Mutational analysis of a designed antibody Fv

The target was a bacterial glyoxalase/fosfomycin resistance/dioxygenase domain-containing protein.

Target sequence: MPITPCLVFNGNTREAIHYYAKVFGQDIPDIMEFGPGNGPDGQPFEKDVQSLVLHSQLIIHGTRVMFSDAMPHDPVAIGQNVTLALHLPDVQIIHETFDKLAQDGNVIMPIQKTFWSEAYGIVEDPLGVQWQLNHEVSEVTA

Starting Fv, with heavy (H:) and light (L:) chains each numbered sequentially: VH: QVQLVQSGAEVKKPGASVKVSCKAFGYTFTNFSVHWVRQAPGQGLEWVGWINASGNYTNYAQKFQGRVTMTRDTSISTAYMELSRLRSDDTAVYYCARWDFFMFALSIWGQGTMVTVSS VL: DIQMTQSPSSVSASVGDRVTIACRASESVRSSLNWYQQRPGKAPQLLIYAASSLQSGVPSRFSGSGSGTDFTLTINSLQPEDFATYYCQQSDLLPFTFGGGTKLEIK

The predicted pose of the binder on its target:
Amino acid sequence: MPITPCLVFNGNTREAIHYYAKVFGQDIPDIMEFGPGNGPDGQPFEKDVQSLVLHSQLIIHGTRVMFSDAMPHDPVAIGQNVTLALHLPDVQIIHETFDKLAQDGNVIMPIQKTFWSEAYGIVEDPLGVQWQLNHEVSEVTA
Amino acid sequence: QVQLVQSGAEVKKPGASVKVSCKAFGYTFTNFSVHWVRQAPGQGLEWVGWINASGNYTNYAQKFQGRVTMTRDTSISTAYMELSRLRSDDTAVYYCARWDFFMFALSIWGQGTMVTVSS
Amino acid sequence: DIQMTQSPSSVSASVGDRVTIACRASESVRSSLNWYQQRPGKAPQLLIYAASSLQSGVPSRFSGSGSGTDFTLTINSLQPEDFATYYCQQSDLLPFTFGGGTKLEIK
Repeated sequence: MPITPCLVFNGNTREAIHYYAKVFGQDIPDIMEFGPGNGPDGQPFEKDVQSLVLHSQLIIHGTRVMFSDAMPHDPVAIGQNVTLALHLPDVQIIHETFDKLAQDGNVIMPIQKTFWSEAYGIVEDPLGVQWQLNHEVSEVTA
Repeated sequence: QVQLVQSGAEVKKPGASVKVSCKAFGYTFTNFSVHWVRQAPGQGLEWVGWINASGNYTNYAQKFQGRVTMTRDTSISTAYMELSRLRSDDTAVYYCARWDFFMFALSIWGQGTMVTVSS
Repeated sequence: DIQMTQSPSSVSASVGDRVTIACRASESVRSSLNWYQQRPGKAPQLLIYAASSLQSGVPSRFSGSGSGTDFTLTINSLQPEDFATYYCQQSDLLPFTFGGGTKLEIK
């Protein structure tokens, strides 16, 4: 898959990984930290950088989602124009996932029937990531 | 220093309503959902429901559906639970608790509010 | 709803003893299993989250284990302040549900 989502957070990516693992029922993945390695100028990373997440990933319903921390000097801004859309054939799993994401989050559109879907909703999770959850019936009839 | 402080004990007659408040201190109230859990005298813990962090979504246990309303006022960092059409078996201590999405657990609990429903 | 069965309902023990409390879920909750301590007349307090992780400030004599449907809370070398009621709770699926509690009494 040549395009892969990478979620970047400001120092709390380890916590984010644990959260999404629980939401999606995954084991905690291997987490690669920066460690003492060499920075861009050949110097060891600062102590507060060494424990940050350099790379990790989860497989969420068959899709690889990558995770990393921003450098403390160059933090990311959380935006709204890119969302993650989850398409599943199981309405119960859509409801369960939506409820987990909604707890410390913000419901933009509650799960409801639409003209294209038996269950569709929009939620911002507690980390500021926006999700569309969509029941998708097999396209064999269309 | 992180704590939830609830309103005082209430005595109510059957058929009345009660509104319990839960004020948050020492953390960013708007980042966390609030759950309500009750405990009848001598009994275990029973989940009543929750309101999400932004206050625009609620989920109630089926037995309370239609009788409970959970709200929050971000200007004073306070969550509320209102229970209507009270019965004697609603007599319990009502706790508010902060959900921690990190732990998937109720990490901070209020001190509890005793609600007594008697004739 | 996921039913949580806790055993024993009460246990009598002495300071210094080792106590084990069991919790069984009616279906898998993976590792989303929490333990709370409630001292008489007080609110519950989180002890263990995610089956085995100790909450900040909880003494190392407390430990949790298990996954799926079978979970255990162990208290090594009981102290006087450990005499309380202990509740397990699943947080995998709404509505959240609690075990019936285990009252730990001084012998």

Binding was never measured; all structures and outcomes described here were computational predictions.

(1) The first mutation was H:Tyr57Lys, in CDR-H2. The tyrosine had rested against target Phe98, Ala102 and Val107 and hydrogen-bonded to Asp99. The mutant was predicted to engage the target far less strongly than its parent, the starting design. No reliable pose emerged. Lysine could in principle pair with Asp99, but probably could not replace the ring on this nonpolar patch.

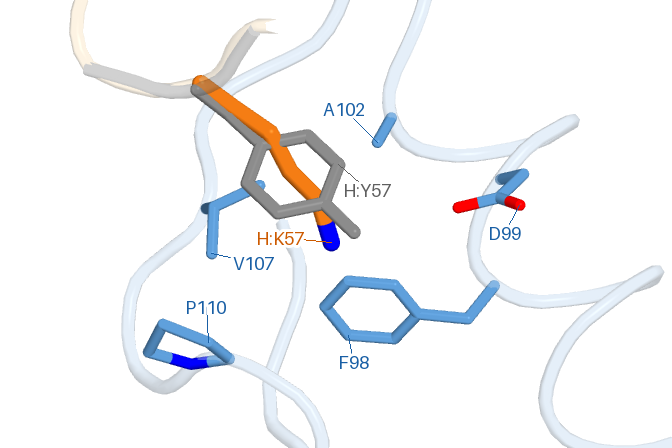
H:Tyr57Lys laid onto the parent's pose, with the old side chain gray, the new one orange, and target Phe98, Asp99, Ala102, Val107 and Pro110 blue. Here and below, any dashes link polar atoms that lie close in one sampled model; only those that persist from model to model count as bonds in the text.

(2) H:Ser33Thr (CDR-H1) was paired with L:Arg30Thr (CDR-L1). The serine had contacted target Gln103 and hydrogen-bonded to Asp104, while the arginine lay against target Gly25. With these mutations, the modelled complex weakened greatly, and its geometry became uncertain. Threonine's extra methyl group may have crowded H:33, although either mutation could have been responsible.

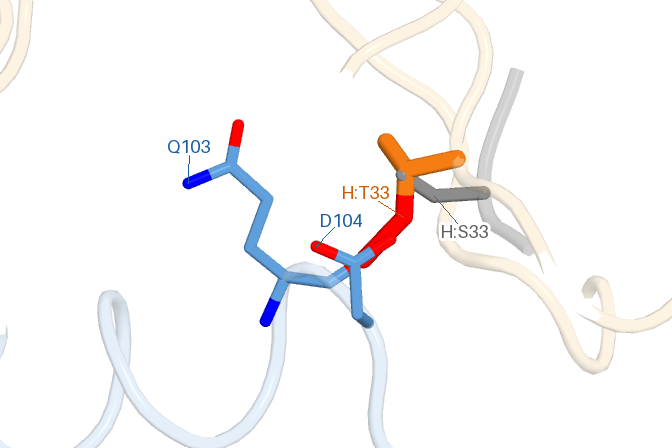
H:Ser33Thr beside target Gln103 and Asp104.

(3) H:Asn31Lys (CDR-H1) and H:Trp99Tyr (CDR-H3) replaced an asparagine that grazed target Asp104 and a tryptophan that contacted target Gln103. The predicted effect was a tighter hold, and this mutant became the parent. Both new residues kept their predecessors' contacts, which left the gain unexplained.

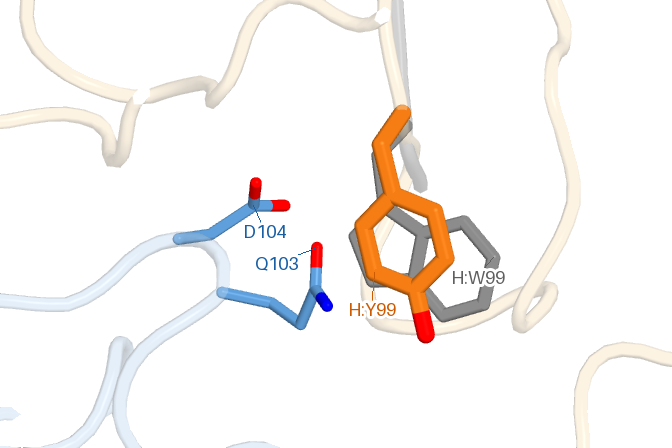
H:Trp99Tyr beside target Gln103 and Asp104.

(4) H:Phe104Trp enlarged a CDR-H3 ring that lay on the target helix bearing Tyr19, Lys22 and Val23. This mutant was predicted to bind less strongly than the parent. Tryptophan kept those contacts and reached target Lys100, but the salt bridge between that lysine and L:Asp92 disappeared. The larger ring may have disturbed a charge pair worth more than the added packing.

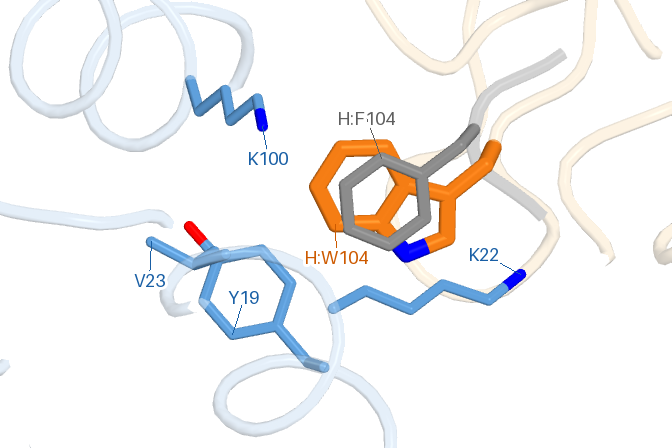
H:Phe104Trp among target Tyr19, Lys22, Val23 and Lys100.

(5) H:Phe104Trp, at the same helix contact, was combined with L:Leu94Lys, which replaced a CDR-L3 leucine resting on target Asp99. Owing to the pair, the computed complex weakened sharply. The Fv could not be placed reliably, so nothing supported a new salt bridge to Asp99. Losing the leucine's packing may have compounded the tryptophan's cost.

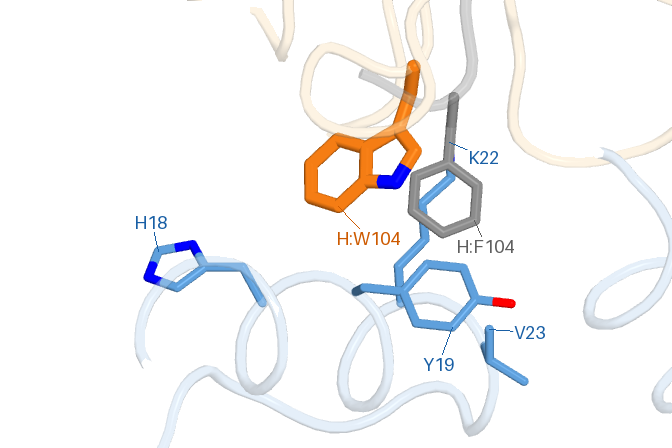
H:Phe104Trp with target His18, Tyr19, Lys22 and Val23.

(6) The reversion H:Lys31Asn, at the fringe of target Asp104, accompanied H:Phe101Tyr in CDR-H3. The phenylalanine had nestled among target Tyr19, Asp104, Pro126 and Leu127, its backbone hydrogen-bonded to Asp104. The predicted hold was far looser, with no dependable pose. Because the starting design had accommodated H:Asn31, a hydroxyl forced into a largely nonpolar site seemed the likelier cause.

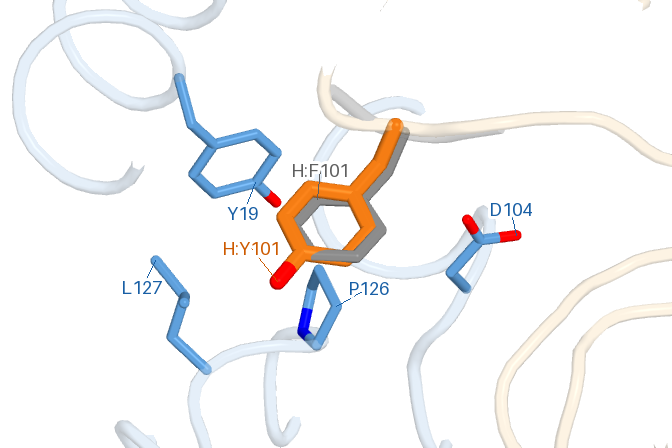
H:Phe101Tyr among target Tyr19, Asp104, Pro126 and Leu127.

(7) H:Ser33Gly was made with L:Ser32Glu (CDR-L1). In the parent, H:Ser33 hydrogen-bonded to target Gln103 and Asp104, whereas L:Ser32 had no consistent partner. The mutant was predicted to engage the target more strongly and became the parent. Glycine kept only the backbone bond to Asp104, H:Asn52 gained packing against Gln103, and the glutamate formed a salt bridge with target Lys22. The new charge pair, a closer fit around Gln103, or both could have contributed.

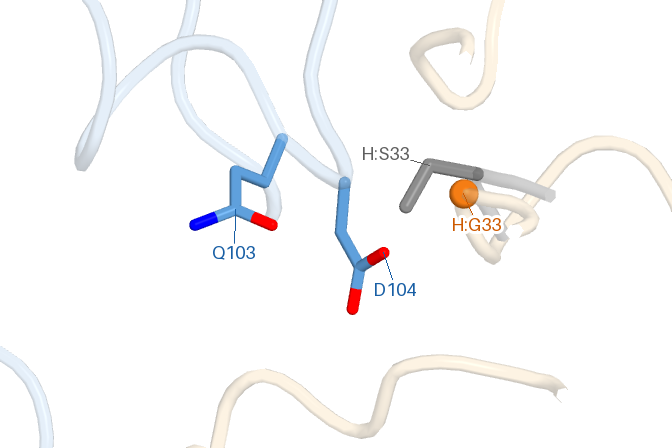
H:Ser33Gly beside target Gln103 and Asp104.

(8) This mutant combined H:Tyr99Gly, H:Phe101Leu and L:Phe96Leu (CDR-L3). H:Tyr99 had contacted target Gln103 and Asp104, H:Phe101 had occupied the site around target Tyr19 and Leu127, and L:Phe96 had grazed Gln103. With all three rings removed, the modelled complex weakened severely and had no trustworthy geometry. Lost packing and a more flexible CDR-H3 were plausible causes.

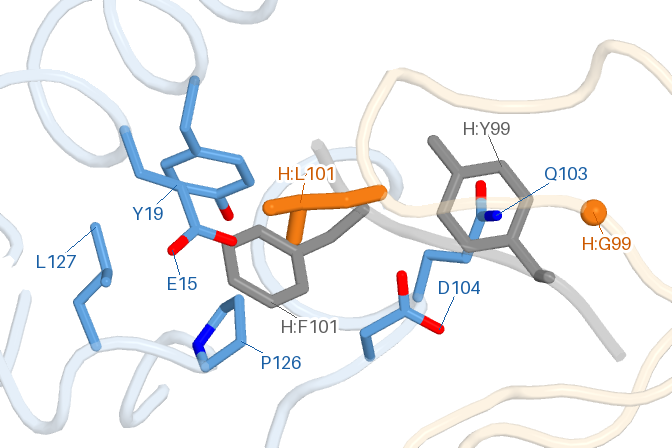
H:Phe101Leu and H:Tyr99Gly with target Glu15, Tyr19, Gln103, Asp104, Pro126 and Leu127.

(9) H:Gly33Arg was paired with H:Asn56Gly (CDR-H2). The glycine backbone had bonded to target Asp104, and the asparagine had hydrogen-bonded to target Asn106 and the Val107 backbone. The expected hold was much looser, and no convincing pose was found. Arginine may have been too bulky for H:33, while glycine at H:56 could offer no side-chain hydrogen bonds.

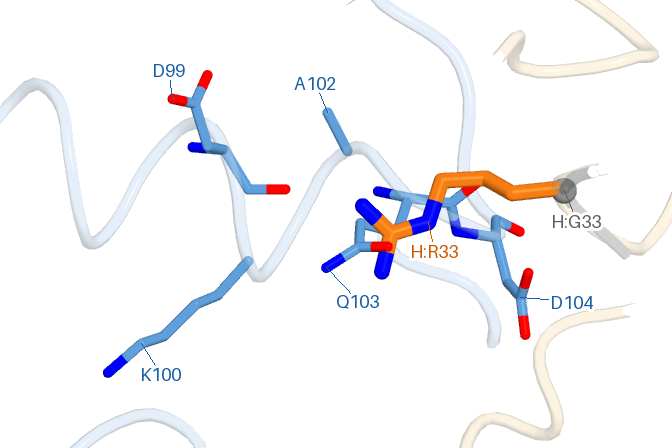
H:Gly33Arg laid onto the parent's pose, near target Asp99, Lys100, Ala102, Gln103 and Asp104.

(10) H:Tyr57Met and L:Leu93Asp (CDR-L3) replaced the ring covering target Phe98, Ala102 and Val107 and a leucine lying against target Glu96. The mutant was predicted to bind far less strongly than the parent, and its placement was uncertain. Methionine, like lysine earlier, lacked the ring and the hydroxyl for target Asp99, and the new aspartate may have repelled Glu96.

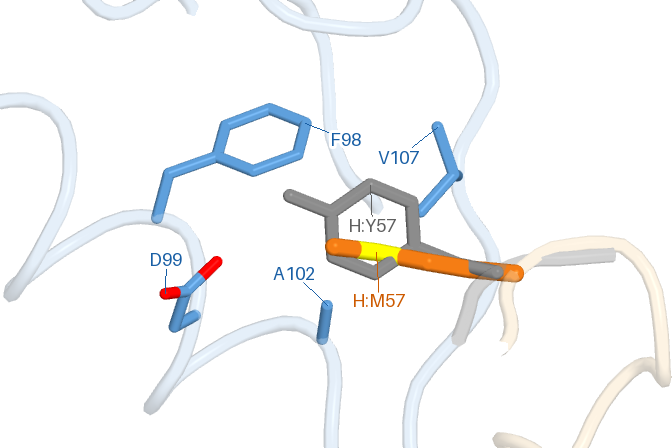
H:Tyr57Met with target Phe98, Asp99, Ala102 and Val107.

(11) H:Asn56Met alone replaced the amide that hydrogen-bonded to the target strand at Asn106 and Val107. Owing to this mutation, the computed complex weakened greatly, leaving no reliable pose. The strand's polar groups apparently needed a compact hydrogen-bonding partner, which neither methionine nor the earlier glycine supplied.

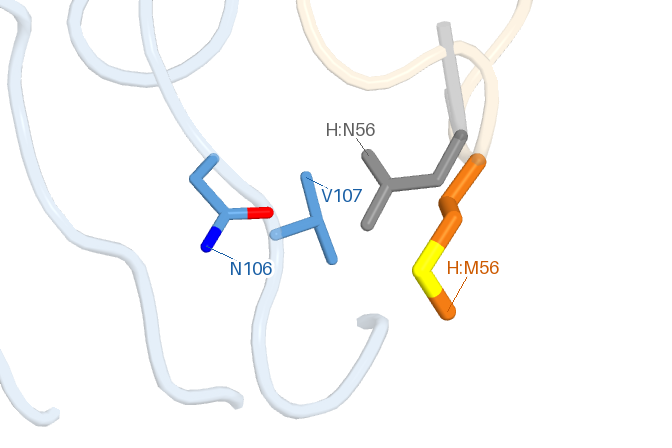
H:Asn56Met beside target Asn106 and Val107.

(12) H:Tyr99Arg, L:Arg30Lys and L:Ala50Val (CDR-L2) were introduced together. The tyrosine had contacted target Gln103 and Asp104, the arginine had lain on target Gly25 near the like-charged Lys100, and the alanine had grazed target Lys22. The predicted hold was far looser. H:Arg99 formed a salt bridge with Asp104 and some contacts appeared elsewhere, but backbone hydrogen bonds from H:Gly33 to Asp104 and from H:Ala53 to Gln103 were lost. Those bonds may have mattered more than the new charge pair.

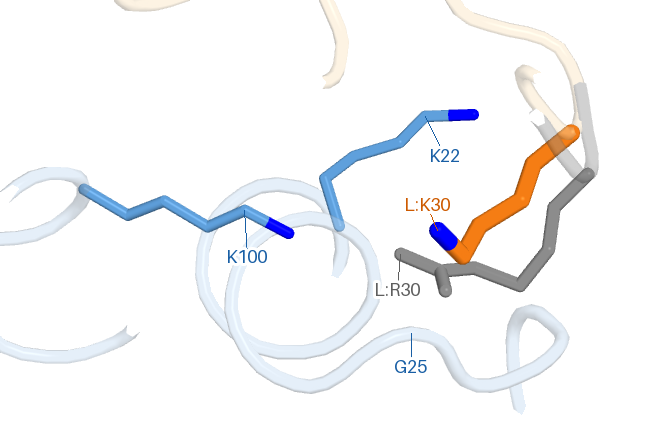
L:Arg30Lys near target Lys22, Gly25 and Lys100.

(13) H:Phe101Leu was combined with L:Leu94Asn and L:Phe96Gln. On the target, the original residues had respectively filled the site beside Leu127, rested on Asp99 and grazed Gln103. The mutant was predicted to engage the target much less strongly than the parent. H:Leu101 no longer reached Leu127, L:Asn94 only brushed Asp99, and packing by H:Asn52, H:Phe104 and L:Glu32 diminished. The substitutions together probably loosened the fit across the interface.

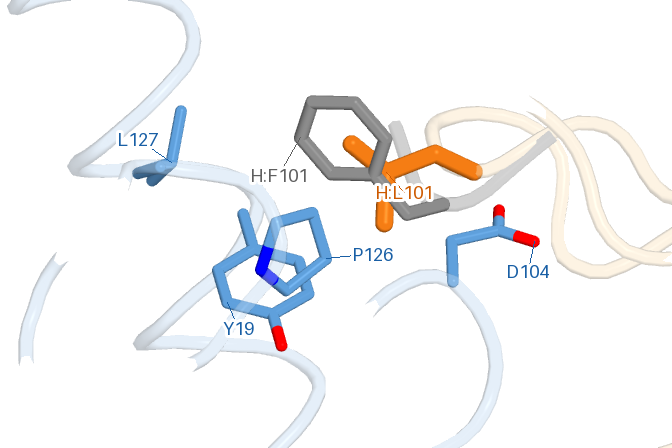
H:Phe101Leu with target Tyr19, Asp104, Pro126 and Leu127.

(14) H:Phe32His altered a CDR-H1 residue in marginal contact with target Asp104. Owing to this mutation, the modelled complex strengthened, and the mutant became the parent. Histidine remained equally peripheral, so the contacts did not account for the improvement.

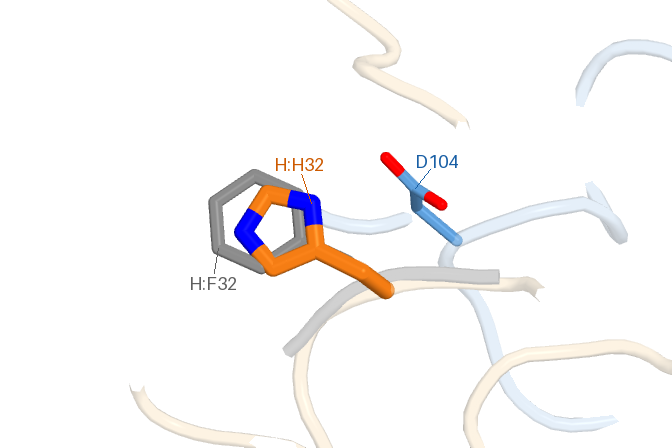
H:Phe32His near target Asp104.

(15) H:Ser54Ala (CDR-H2), H:Phe102Leu (CDR-H3) and L:Phe96Asn were combined. The serine had hydrogen-bonded to target Gly105 and Asn106, H:Phe102 had contacted target Glu15 and His18, and L:Phe96 had grazed target Gln103. The predicted hold was tighter, and all three mutations were kept. Alanine retained the backbone bond to Gly105 and packing on Asn106, leucine retained Glu15, and asparagine stayed marginal. No new contact explained the gain, but the serine hydroxyl and both rings appeared dispensable.

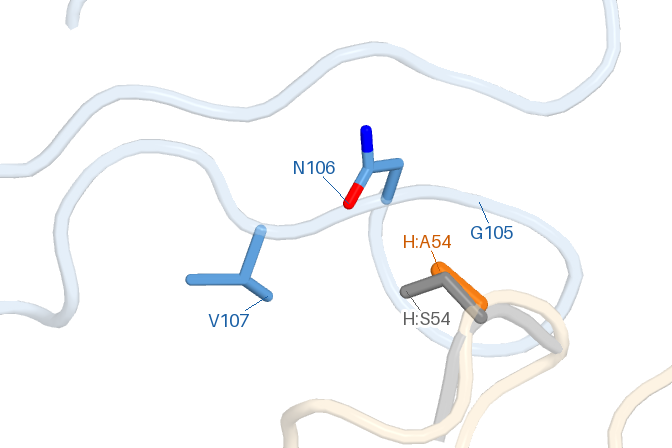
H:Ser54Ala beside target Gly105, Asn106 and Val107.

Mutant 15 was the best design overall, with a confidently modelled interface and predicted binding far better than at the start. It carried H:Asn31Lys, H:Phe32His, H:Ser33Gly, H:Ser54Ala, H:Trp99Tyr, H:Phe102Leu, L:Ser32Glu and L:Phe96Asn.

Final sequence: VH: QVQLVQSGAEVKKPGASVKVSCKAFGYTFTKHGVHWVRQAPGQGLEWVGWINAAGNYTNYAQKFQGRVTMTRDTSISTAYMELSRLRSDDTAVYYCARYDFLMFALSIWGQGTMVTVSS VL: DIQMTQSPSSVSASVGDRVTIACRASESVRSELNWYQQRPGKAPQLLIYAASSLQSGVPSRFSGSGSGTDFTLTINSLQPEDFATYYCQQSDLLPNTFGGGTKLEIK

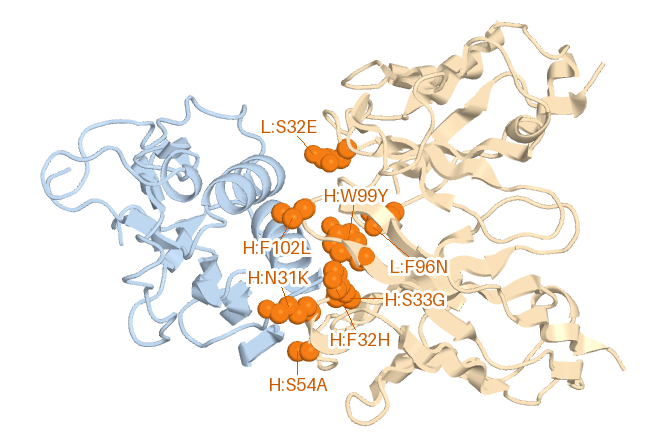
The whole final complex, with the target pale blue, the binder pale orange, and side chains that differ from the start as orange spheres.

Overall, the predictions favored a binder that hydrogen-bonded closely to target Gln103 through Val107 and covered the flanking nonpolar patches with aromatic rings. The hydrogen bonds came from H:His35, H:Asn52, H:Asn56 and the backbones of small residues at H:33, H:53 and H:54. The preferred rings were H:Tyr57 against target Phe98, Ala102 and Val107, H:Tyr99 over Gln103 and Asp104, H:Phe101 among Tyr19, Pro126 and Leu127, and H:Phe104 on Tyr19, Lys22 and Val23. The favored light chain offered acidic residues at L:32 and L:92 to target Lys22 and Lys100, and kept leucines at L:93 and L:94.

Single mutants argued against lysine at H:57, methionine at H:56 and tryptophan at H:104. Combined mutants argued, less conclusively, against bulk at H:33, nonaromatic residues at H:99, tyrosine or leucine at H:101, and polar or charged replacements for the CDR-L3 leucines. Added contacts were not favored when they came at the expense of existing backbone hydrogen bonds or the salt bridge to target Lys100.